# Antibody mutations at the interface with a Sphingomonas DUF2958 protein

The target was a DUF2958 domain-containing protein from Sphingomonas, possibly a single domain of a longer chain.

Target sequence: MEIWFTQAERMRLLEAGAKALDDESIIPIARLFQPDGPGVWLVGELDPGNTGIAYGLADIGVGVPELGSFDLAELAMLRGALNLSVERDLAFVPRATLAELGRWATAAGRIVR

Its binding site combined acidic loops, including D22, D23, E24 and D47, with strands bearing E45, I53, Y55, L67, S69 and D71. Helices contributed E74, A99 and R103.

Starting antibody Fv: VH: EVQLQESGPSLVKPSQTLSLTCSVTGDLSLVLSLSWIRKFPGNKLEYMGYILYDDTTYYHPSLKSRISITRDTSKNQHYLQLSSVTTEDTATYYCANKRGYYWGEGTLVTVSA VL: DIVLTQSPATLSVTPGDSVSLSCRASQSISSLLHWYQQKSHESPRLLIKYASTLLSGIPSRFSGSGSGTDFTLSINSVETEDFGMYFCQQDRRLPWTFGGGTKLEIK

Modelled complex:
């Protein structure tokens, strides 16, 4: 069971998911990362009809960050090299849209801050 | 509310380049990233590719050598070019926003000698 | 590529019947499966996202279920306006693919 979001954030994520705006109009709310691996996920929406599905920018460390959907239960089960779980980046300050962040990530080959 | 409309020649000769335009009107914030999809005779659908707001593209591997997806933001238009066509490219061509919520009416393109 | 197999290919029914359409994926796609309706001479219309999320404006007689590899679109009490093609589509992995479709036709 993932516990990365506060109740308020979860409500904002679900509200954003109901709107389903274009990538240029979505500001990510949360950053998730592997402390012992390359994965980074920027989360902009949760689907209100299937709340385990997120929409955002995913980078699993293969040089191809992707805008799209991902399954939070799969992330909750993911373990890195030291058998650590995916964590919430509490220092994340969203400053750009998913599309802008995706563009920068593609240029860098990974999600950048 | 947003409207998408494909336009272009309905008949193209083999070896020529198929060129289509997708015009977007209404709430443009809903369609900044755009996809091209085609439906062959026999109801087979193929996702051809997409273009993001920053002109980043994805192309289906089978089309990569022949396809170009571009856009002109000043005209709110997106373009599909498919070179070296054969009768196998006869299909109804659609544009849609990348997330699949809004589709154009489609335009039938016949490739015939 | 992820192959989506839809069955049956054709389903003949009388208005008022309830039906289920199947879509099976060649590998797990989690819940990243979407359903489209396409009537004659129209463009596809998105009905359901993420296996079960009914879009705004779609009649409540439509529902979706499934996860992993097996998915179902259900129509409770088919109306005359529902006849046409139904396609499933996945966006778990590129290239994104569609199923072969199920034709829902009047008996």
């Amino acid at each position: 069971m993932e516990i990365w979001f506060t109740q308020a954030e979860r409500m904002r994520l679900l509200e954003a998911g109901a709107k389903a705006l274009d990538d240029e109009s979505i500001i990510p709310i949360a950053r998730l990362f592997q402390p012992d691996g390359p994965g980074v996920w920027l989360v902009g929406e949760l689907d209100p009809g299937n709340t385990g599905i997120a929409y955002g920018l995913a980078d699993i460390g293969v040089g191809v960050p992707e805008l799209g959907s991902f399954d939070l239960a799969e992330l909750a089960m993911l373990r890195g090299a030291l058998n650590l779980s995916v964590e919430r980046d509490l220092a994340f300050v969203p400053r750009a849209t998913l599309a802008e962040l995706g563009r920068w990530a593609t240029a860098a080959g990974r999600i950048v801050r | 509310e947003v409207q998408l409309q494909e336009s272009g020649p309905s008949l193209v000769k083999p070896s020529q380049t198929l060129s289509l335009t997708c015009s977007v009107t209404g709430d443009l914030s809903l369609v900044l990233s755009l996809s091209w999809i085609r439906k062959f005779p026999g109801n087979k659908l193929e996702y051809m590719g997409y273009i993001l707001y920053d002109d980043t593209t994805y192309y289906h591997p089978s089309l990569k050598s022949r396809i170009s997806i571009t856009r002109d933001t000043s005209k709110n238009q997106h373009y599909l070019q498919l070179s070296s066509v054969t009768t196998e490219d006869t299909a109804t061509y659609y544009c849609a926003n990348k997330r699949g919520y809004y589709w154009g009416e489609g335009t039938l393109v016949t490739v015939s000698a | 590529d992820i192959v989506l197999t839809q069955s049956p290919a054709t389903l003949s029914v009388t208005p008022g019947d309830s039906v289920s359409l199947s879509c099976r994926a060649s590998q797990s796609i989690s819940s990243l499966l979407h359903w489209y309706q396409q009537k004659s001479h129209e463009s596809p219309r998105l009905l359901i996202k993420y296996a079960s999320t009914l879009l705004s404006g779609i009649p409540s007689r439509f529902s979706g279920s499934g996860s992993g590899t097996d998915f179902t679109l259900s129509i409770n009490s088919v109306e005359t306006e529902d006849f046409g093609m139904y396609f499933c589509q996945q966006d778990r992995r590129l290239p994104w693919t569609f199923g072969g479709g199920t034709k829902l036709e009047i008996k």

Residues are numbered sequentially along each chain. All structures and outcomes were computed rather than measured. Each step mutated the baseline, the best design up to that point.

## 1. Heavy-chain L52→Y and light-chain S31→I

Taken together, these mutations appeared to disfavor predicted binding. Heavy-chain L52 had only grazed target L67, while light-chain S31 hydrogen-bonded to target N50 and lay against I53. The variant had no reliable pose. Added bulk or the lost serine hydroxyl could have been responsible, and the starting design remained the baseline.

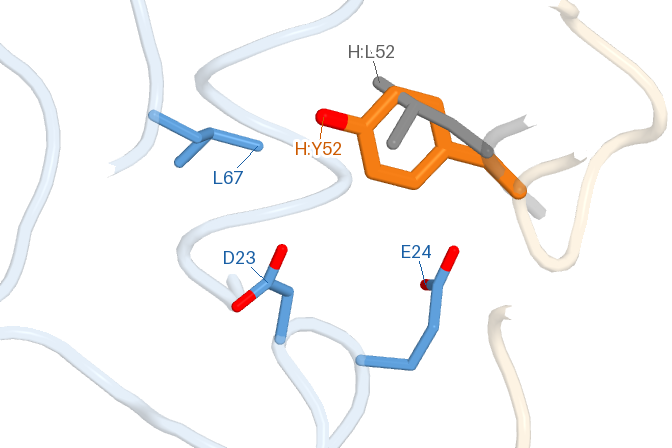
Heavy-chain L52→Y with target D23, E24 and L67, showing the old side chain in gray, the new in orange and target residues in blue. Dashes in these pictures mark polar contacts in a single prediction; the text counts only contacts that most of the models share.

## 2. Light-chain L94→F

Modelled binding under L94→F was impaired, and the mutation was dropped. This CDR-L3 leucine had made only marginal contact with target E66, which does little to explain why the phenylalanine variant could not be placed with confidence.

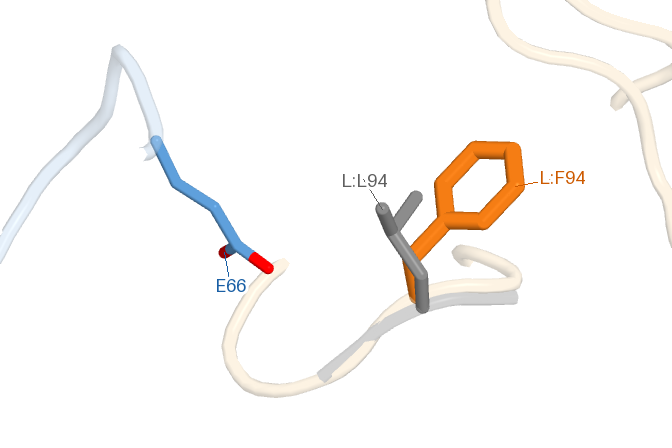
Light-chain L94→F, superposed on the baseline pose, with target E66.

## 3. Light-chain S30→N and Y50→N

With both mutations made, predicted recognition of the target deteriorated. Light-chain S30 had hydrogen-bonded to target D71. Light-chain Y50 had covered target D47, I53 and S69, hydrogen-bonding to S69 and, through its backbone, to N50. No dependable pose emerged, perhaps because asparagine lacks the ring's broad surface, although the two changes were confounded. Neither was kept.

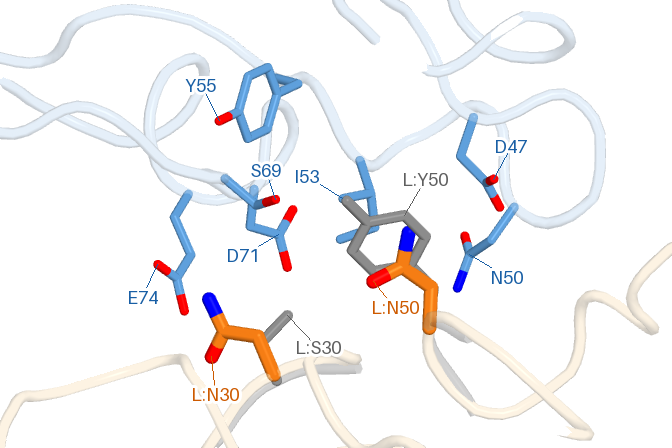
Light-chain S30→N and Y50→N, overlaid on the baseline pose, with target D47, N50, I53, S69 and D71.

## 4. Heavy-chain S33→Y

Under S33→Y, the interface was predicted to become weaker. The CDR-H1 serine had hydrogen-bonded to target D22 through its backbone. Tyrosine has the same backbone atoms, yet the complex became uncertain, suggesting that the side chain influenced how this loop sat. Serine stayed.

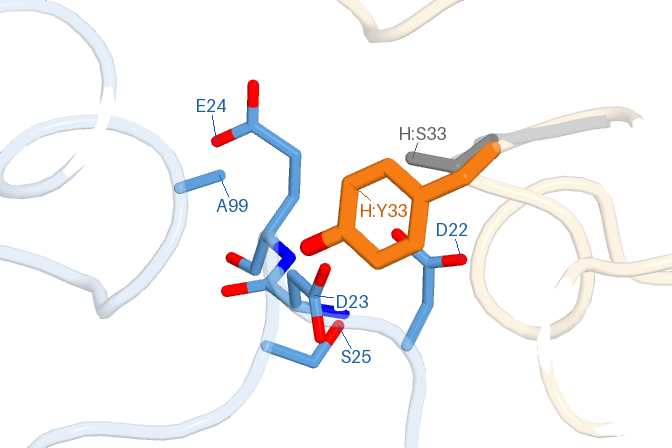
Heavy-chain S33→Y, superposed on the baseline pose, with target D22, D23, E24 and S25.

## 5. Light-chain Y50→Q

For the Y50→Q variant, predicted affinity declined. Glutamine can form hydrogen bonds but offers no flat ring to lay across target D47, I53 and S69, and no convincing pose was found. Together with step 3, this suggested that an amide could not replace the CDR-L2 tyrosine, which was retained.

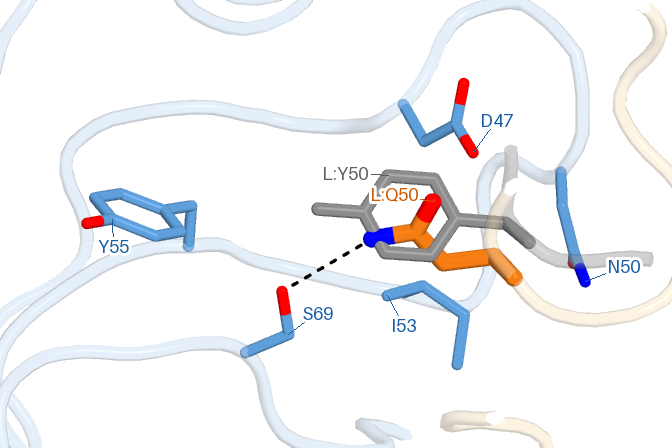
Light-chain Y50→Q with target D47, N50, I53, Y55 and S69.

## 6. Heavy-chain S33→M

Taken on its own, S33→M appeared to disfavor modelled binding and was discarded. The pose was unresolved, leaving the backbone bond to target D22 in doubt. Since methionine is flexible, tyrosine's rigidity seemed an insufficient explanation for step 4.

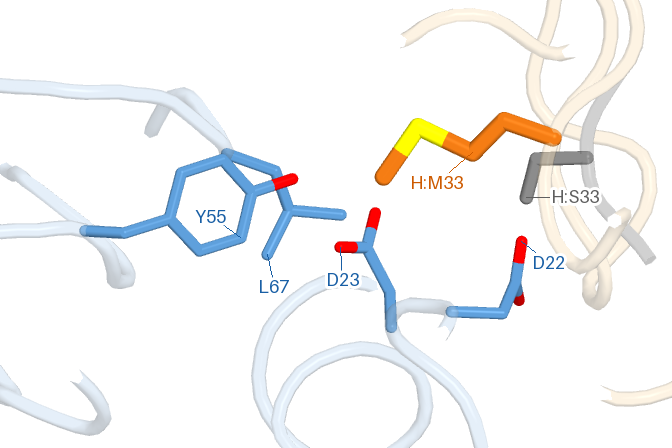
Heavy-chain S33→M, overlaid on the baseline pose, with target D22, D23, Y55 and L67.

## 7. Heavy-chain S33→N

Predicted binding under S33→N was impaired. Asparagine is polar and fairly compact, but it too gave no trustworthy placement against target D22. Polarity alone apparently did not reproduce serine's fit, and the baseline stood.

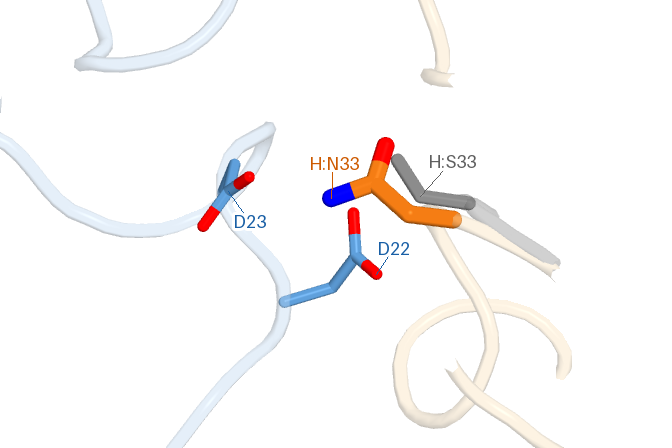
Heavy-chain S33→N, superposed on the baseline pose, with target D22 and D23.

## 8. Light-chain S31→T

Once S31→T was made, computed recognition deteriorated. Threonine retains a hydroxyl that might have bonded to target N50, yet the pose was unreliable. Like isoleucine in step 1, it branches at the β-carbon, which may have fitted poorly beside target I53. Serine was kept.

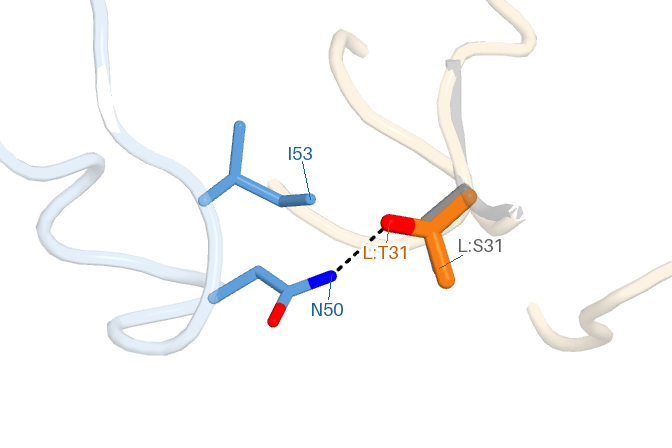
Light-chain S31→T with target N50 and I53.

## 9. Heavy-chain R99→K and light-chain R92→K

Under this pair, the modelled interface became weaker. Heavy-chain R99 had formed a salt bridge with target E45, hydrogen-bonded to the L21 backbone and rested on A20 and Y55. Light-chain R92 had paired with target E74. Both charges survived, but a credible pose did not. Arginine's flat, multiply bonding guanidinium group probably mattered at one or both positions, and both were left unchanged.

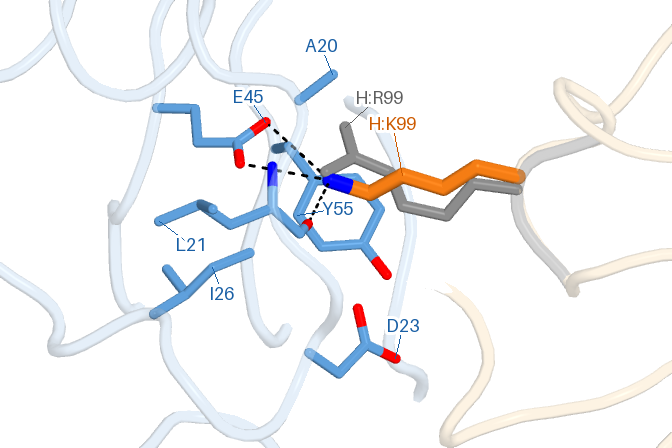
Heavy-chain R99→K with target A20, L21, E45 and Y55.

## 10. Heavy-chain R99→Y

For the R99→Y variant, computed affinity declined, and no clear pose remained. Tyrosine could in principle stack on target Y55 but cannot form a salt bridge with E45. With step 9, this suggested that the position needed both charge and planar shape. Arginine was retained.

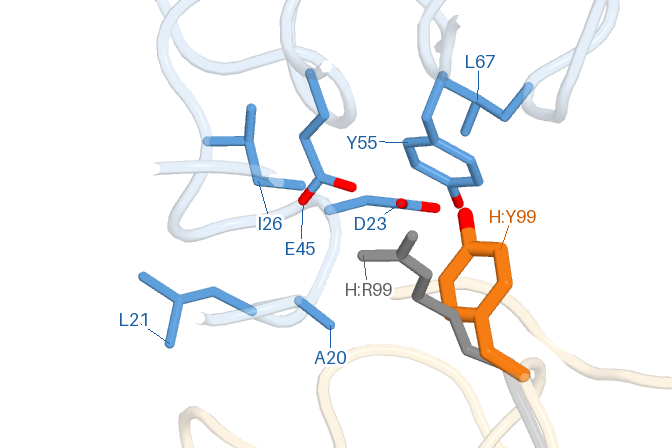
Heavy-chain R99→Y, overlaid on the baseline pose, with target A20, L21, E45 and Y55.

## 11. Heavy-chain S29→A and Y53→F

Taken together, these mutations appeared neutral for predicted binding. Heavy-chain S29 had brushed target D22 and S25, whereas alanine made no persistent contact. Heavy-chain Y53 had leaned on target E24, whereas phenylalanine only skimmed R103. Neither hydroxyl seemed essential, but without a gain the baseline was unchanged.

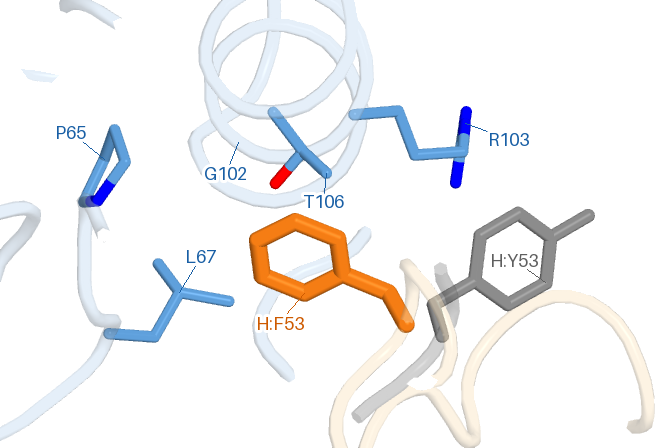
Heavy-chain Y53→F, with the previous binder superposed on the new pose, near target P65, L67, G102, R103 and T106.

## 12. Heavy-chain L32→G and Y53→D

Modelled binding under these two mutations was impaired, and both were set aside. Heavy-chain L32 had packed against target D22 and E24 and bonded to D22 through its backbone, while heavy-chain Y53 also contacted E24. The variant could not be placed reliably. Glycine removed packing surface and aspartate may have repelled the acidic loop, but their effects could not be separated.

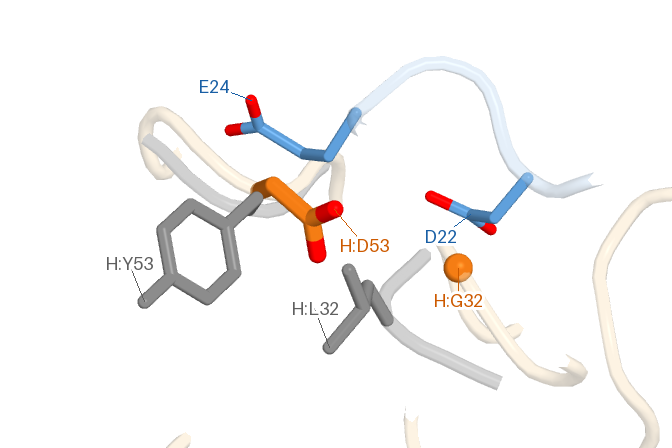
Heavy-chain L32→G and Y53→D, overlaid on the baseline pose, with target D22 and E24.

## 13. Heavy-chain S33→G

With S33→G, predicted recognition deteriorated and the pose was again uncertain, so serine remained. Crowding could not explain all four substitutions, since glycine has no side chain. Serine may have combined small size with enough restraint to orient its backbone toward target D22.

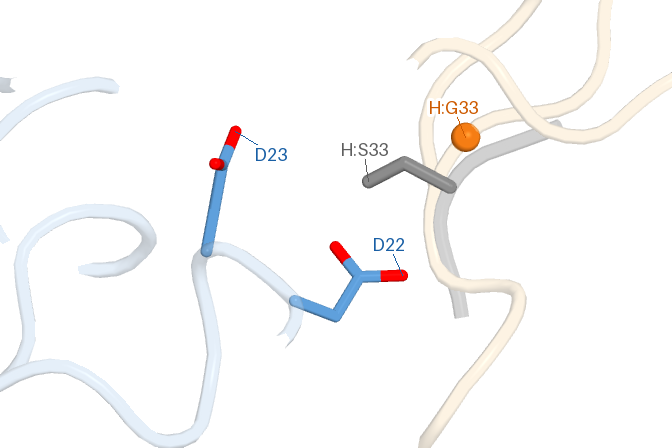
Heavy-chain S33→G with target D22 and D23.

## 14. Heavy-chain S29→R and L32→R

Under these mutations, the predicted interface became stronger. Heavy-chain R29 replaced a glancing contact with a backbone-to-backbone hydrogen bond to target D22. Heavy-chain R32 kept leucine's backbone bond and packing and added a salt bridge to target E24. Elsewhere, light-chain K49 gained a salt bridge with target D47. Positive charge plausibly suited the acidic loop, though neither arginine could be credited alone. This variant became the baseline.

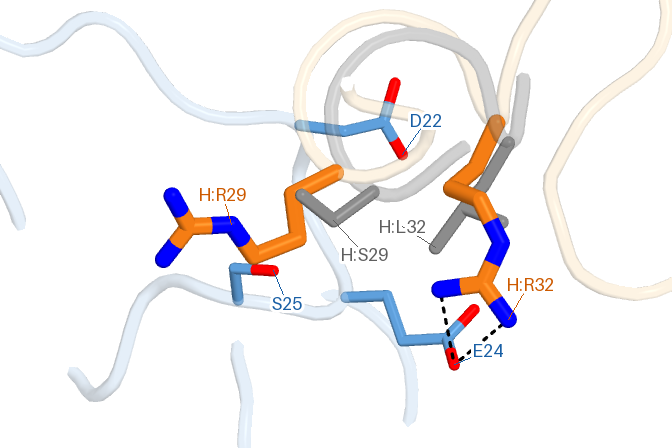
Heavy-chain S29→R and L32→R with target D22, E24 and S25.

## 15. Heavy-chain K98→R

For the K98→R variant, predicted affinity improved. The CDR-H3 lysine had paired with target D23 in the starting design, but in the current baseline it only grazed D23, Y55 and L67. Arginine formed that salt bridge and hydrogen-bonded to target Y55 and the L67 backbone, probably because guanidinium can reach several acceptors at once. Although the light-chain K49 bridge to target D47 disappeared, the mutation was carried forward.

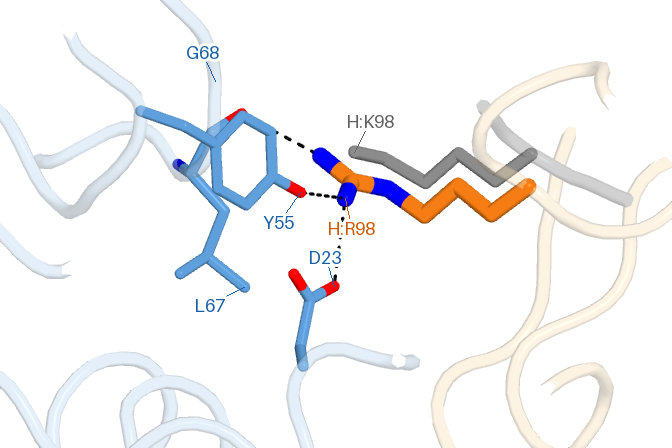
Heavy-chain K98→R with target D23, Y55, L67 and G68.

## 16. Heavy-chain Y53→S

Taken on its own, Y53→S appeared to favor predicted binding and was adopted. The CDR-H2 tyrosine had rested against target E24 and A99, while serine contacted only E24. The contacts did not explain the gain. A small, uncharged residue may have eased the loop's approach, which would be compatible with the pairs containing phenylalanine and aspartate.

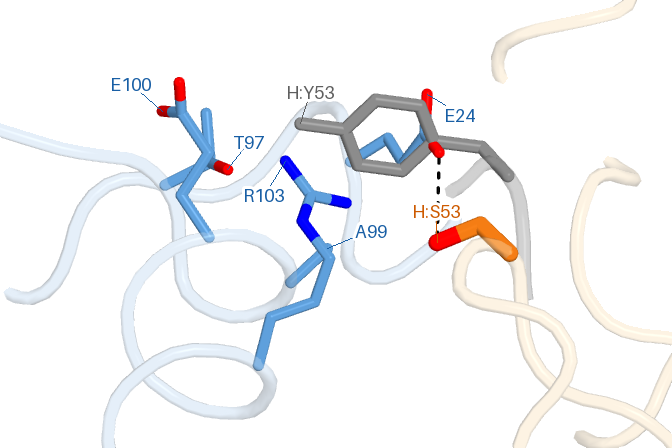
Heavy-chain Y53→S with target E24, A99 and R103.

## The final design and the target's preferences

The best design carried heavy-chain S29→R, L32→R, K98→R and Y53→S, with the light chain unchanged. Its predicted binding was far better than at the start, and its interface was modelled with confidence.

Final antibody Fv: VH: EVQLQESGPSLVKPSQTLSLTCSVTGDLRLVRSLSWIRKFPGNKLEYMGYILSDDTTYYHPSLKSRISITRDTSKNQHYLQLSSVTTEDTATYYCANRRGYYWGEGTLVTVSA VL: DIVLTQSPATLSVTPGDSVSLSCRASQSISSLLHWYQQKSHESPRLLIKYASTLLSGIPSRFSGSGSGTDFTLSINSVETEDFGMYFCQQDRRLPWTFGGGTKLEIK

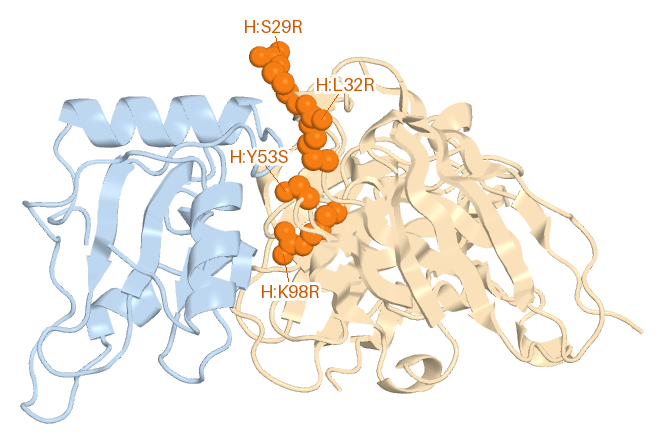
The final complex, with the target in pale blue, the binder in pale orange and side chains that differ from the start as orange spheres.

The predictions favored arginines facing the target's carboxylates: heavy-chain R32 at target E24, heavy-chain R98 at D23, heavy-chain R99 at E45 and light-chain R92 at E74. Target D22 was held by the backbones of heavy-chain R29, R32 and S33, with serine preferred to every alternative tried at position 33. Heavy-chain position 53 did best with a small, neutral side chain.

Across target D47, I53 and S69, the predictions favored the aromatic light-chain Y50, supported by light-chain L32 and T53, with light-chain S30 and S31 beside target D71 and I53. They argued against amides at light-chain 50, β-branching at light-chain 31, phenylalanine at light-chain 94 and replacement of heavy-chain R99. On evidence from paired mutations only, they also cautioned against exchanging interface arginines for lysines, removing the heavy-chain 32 side chain and adding negative charge near target E24.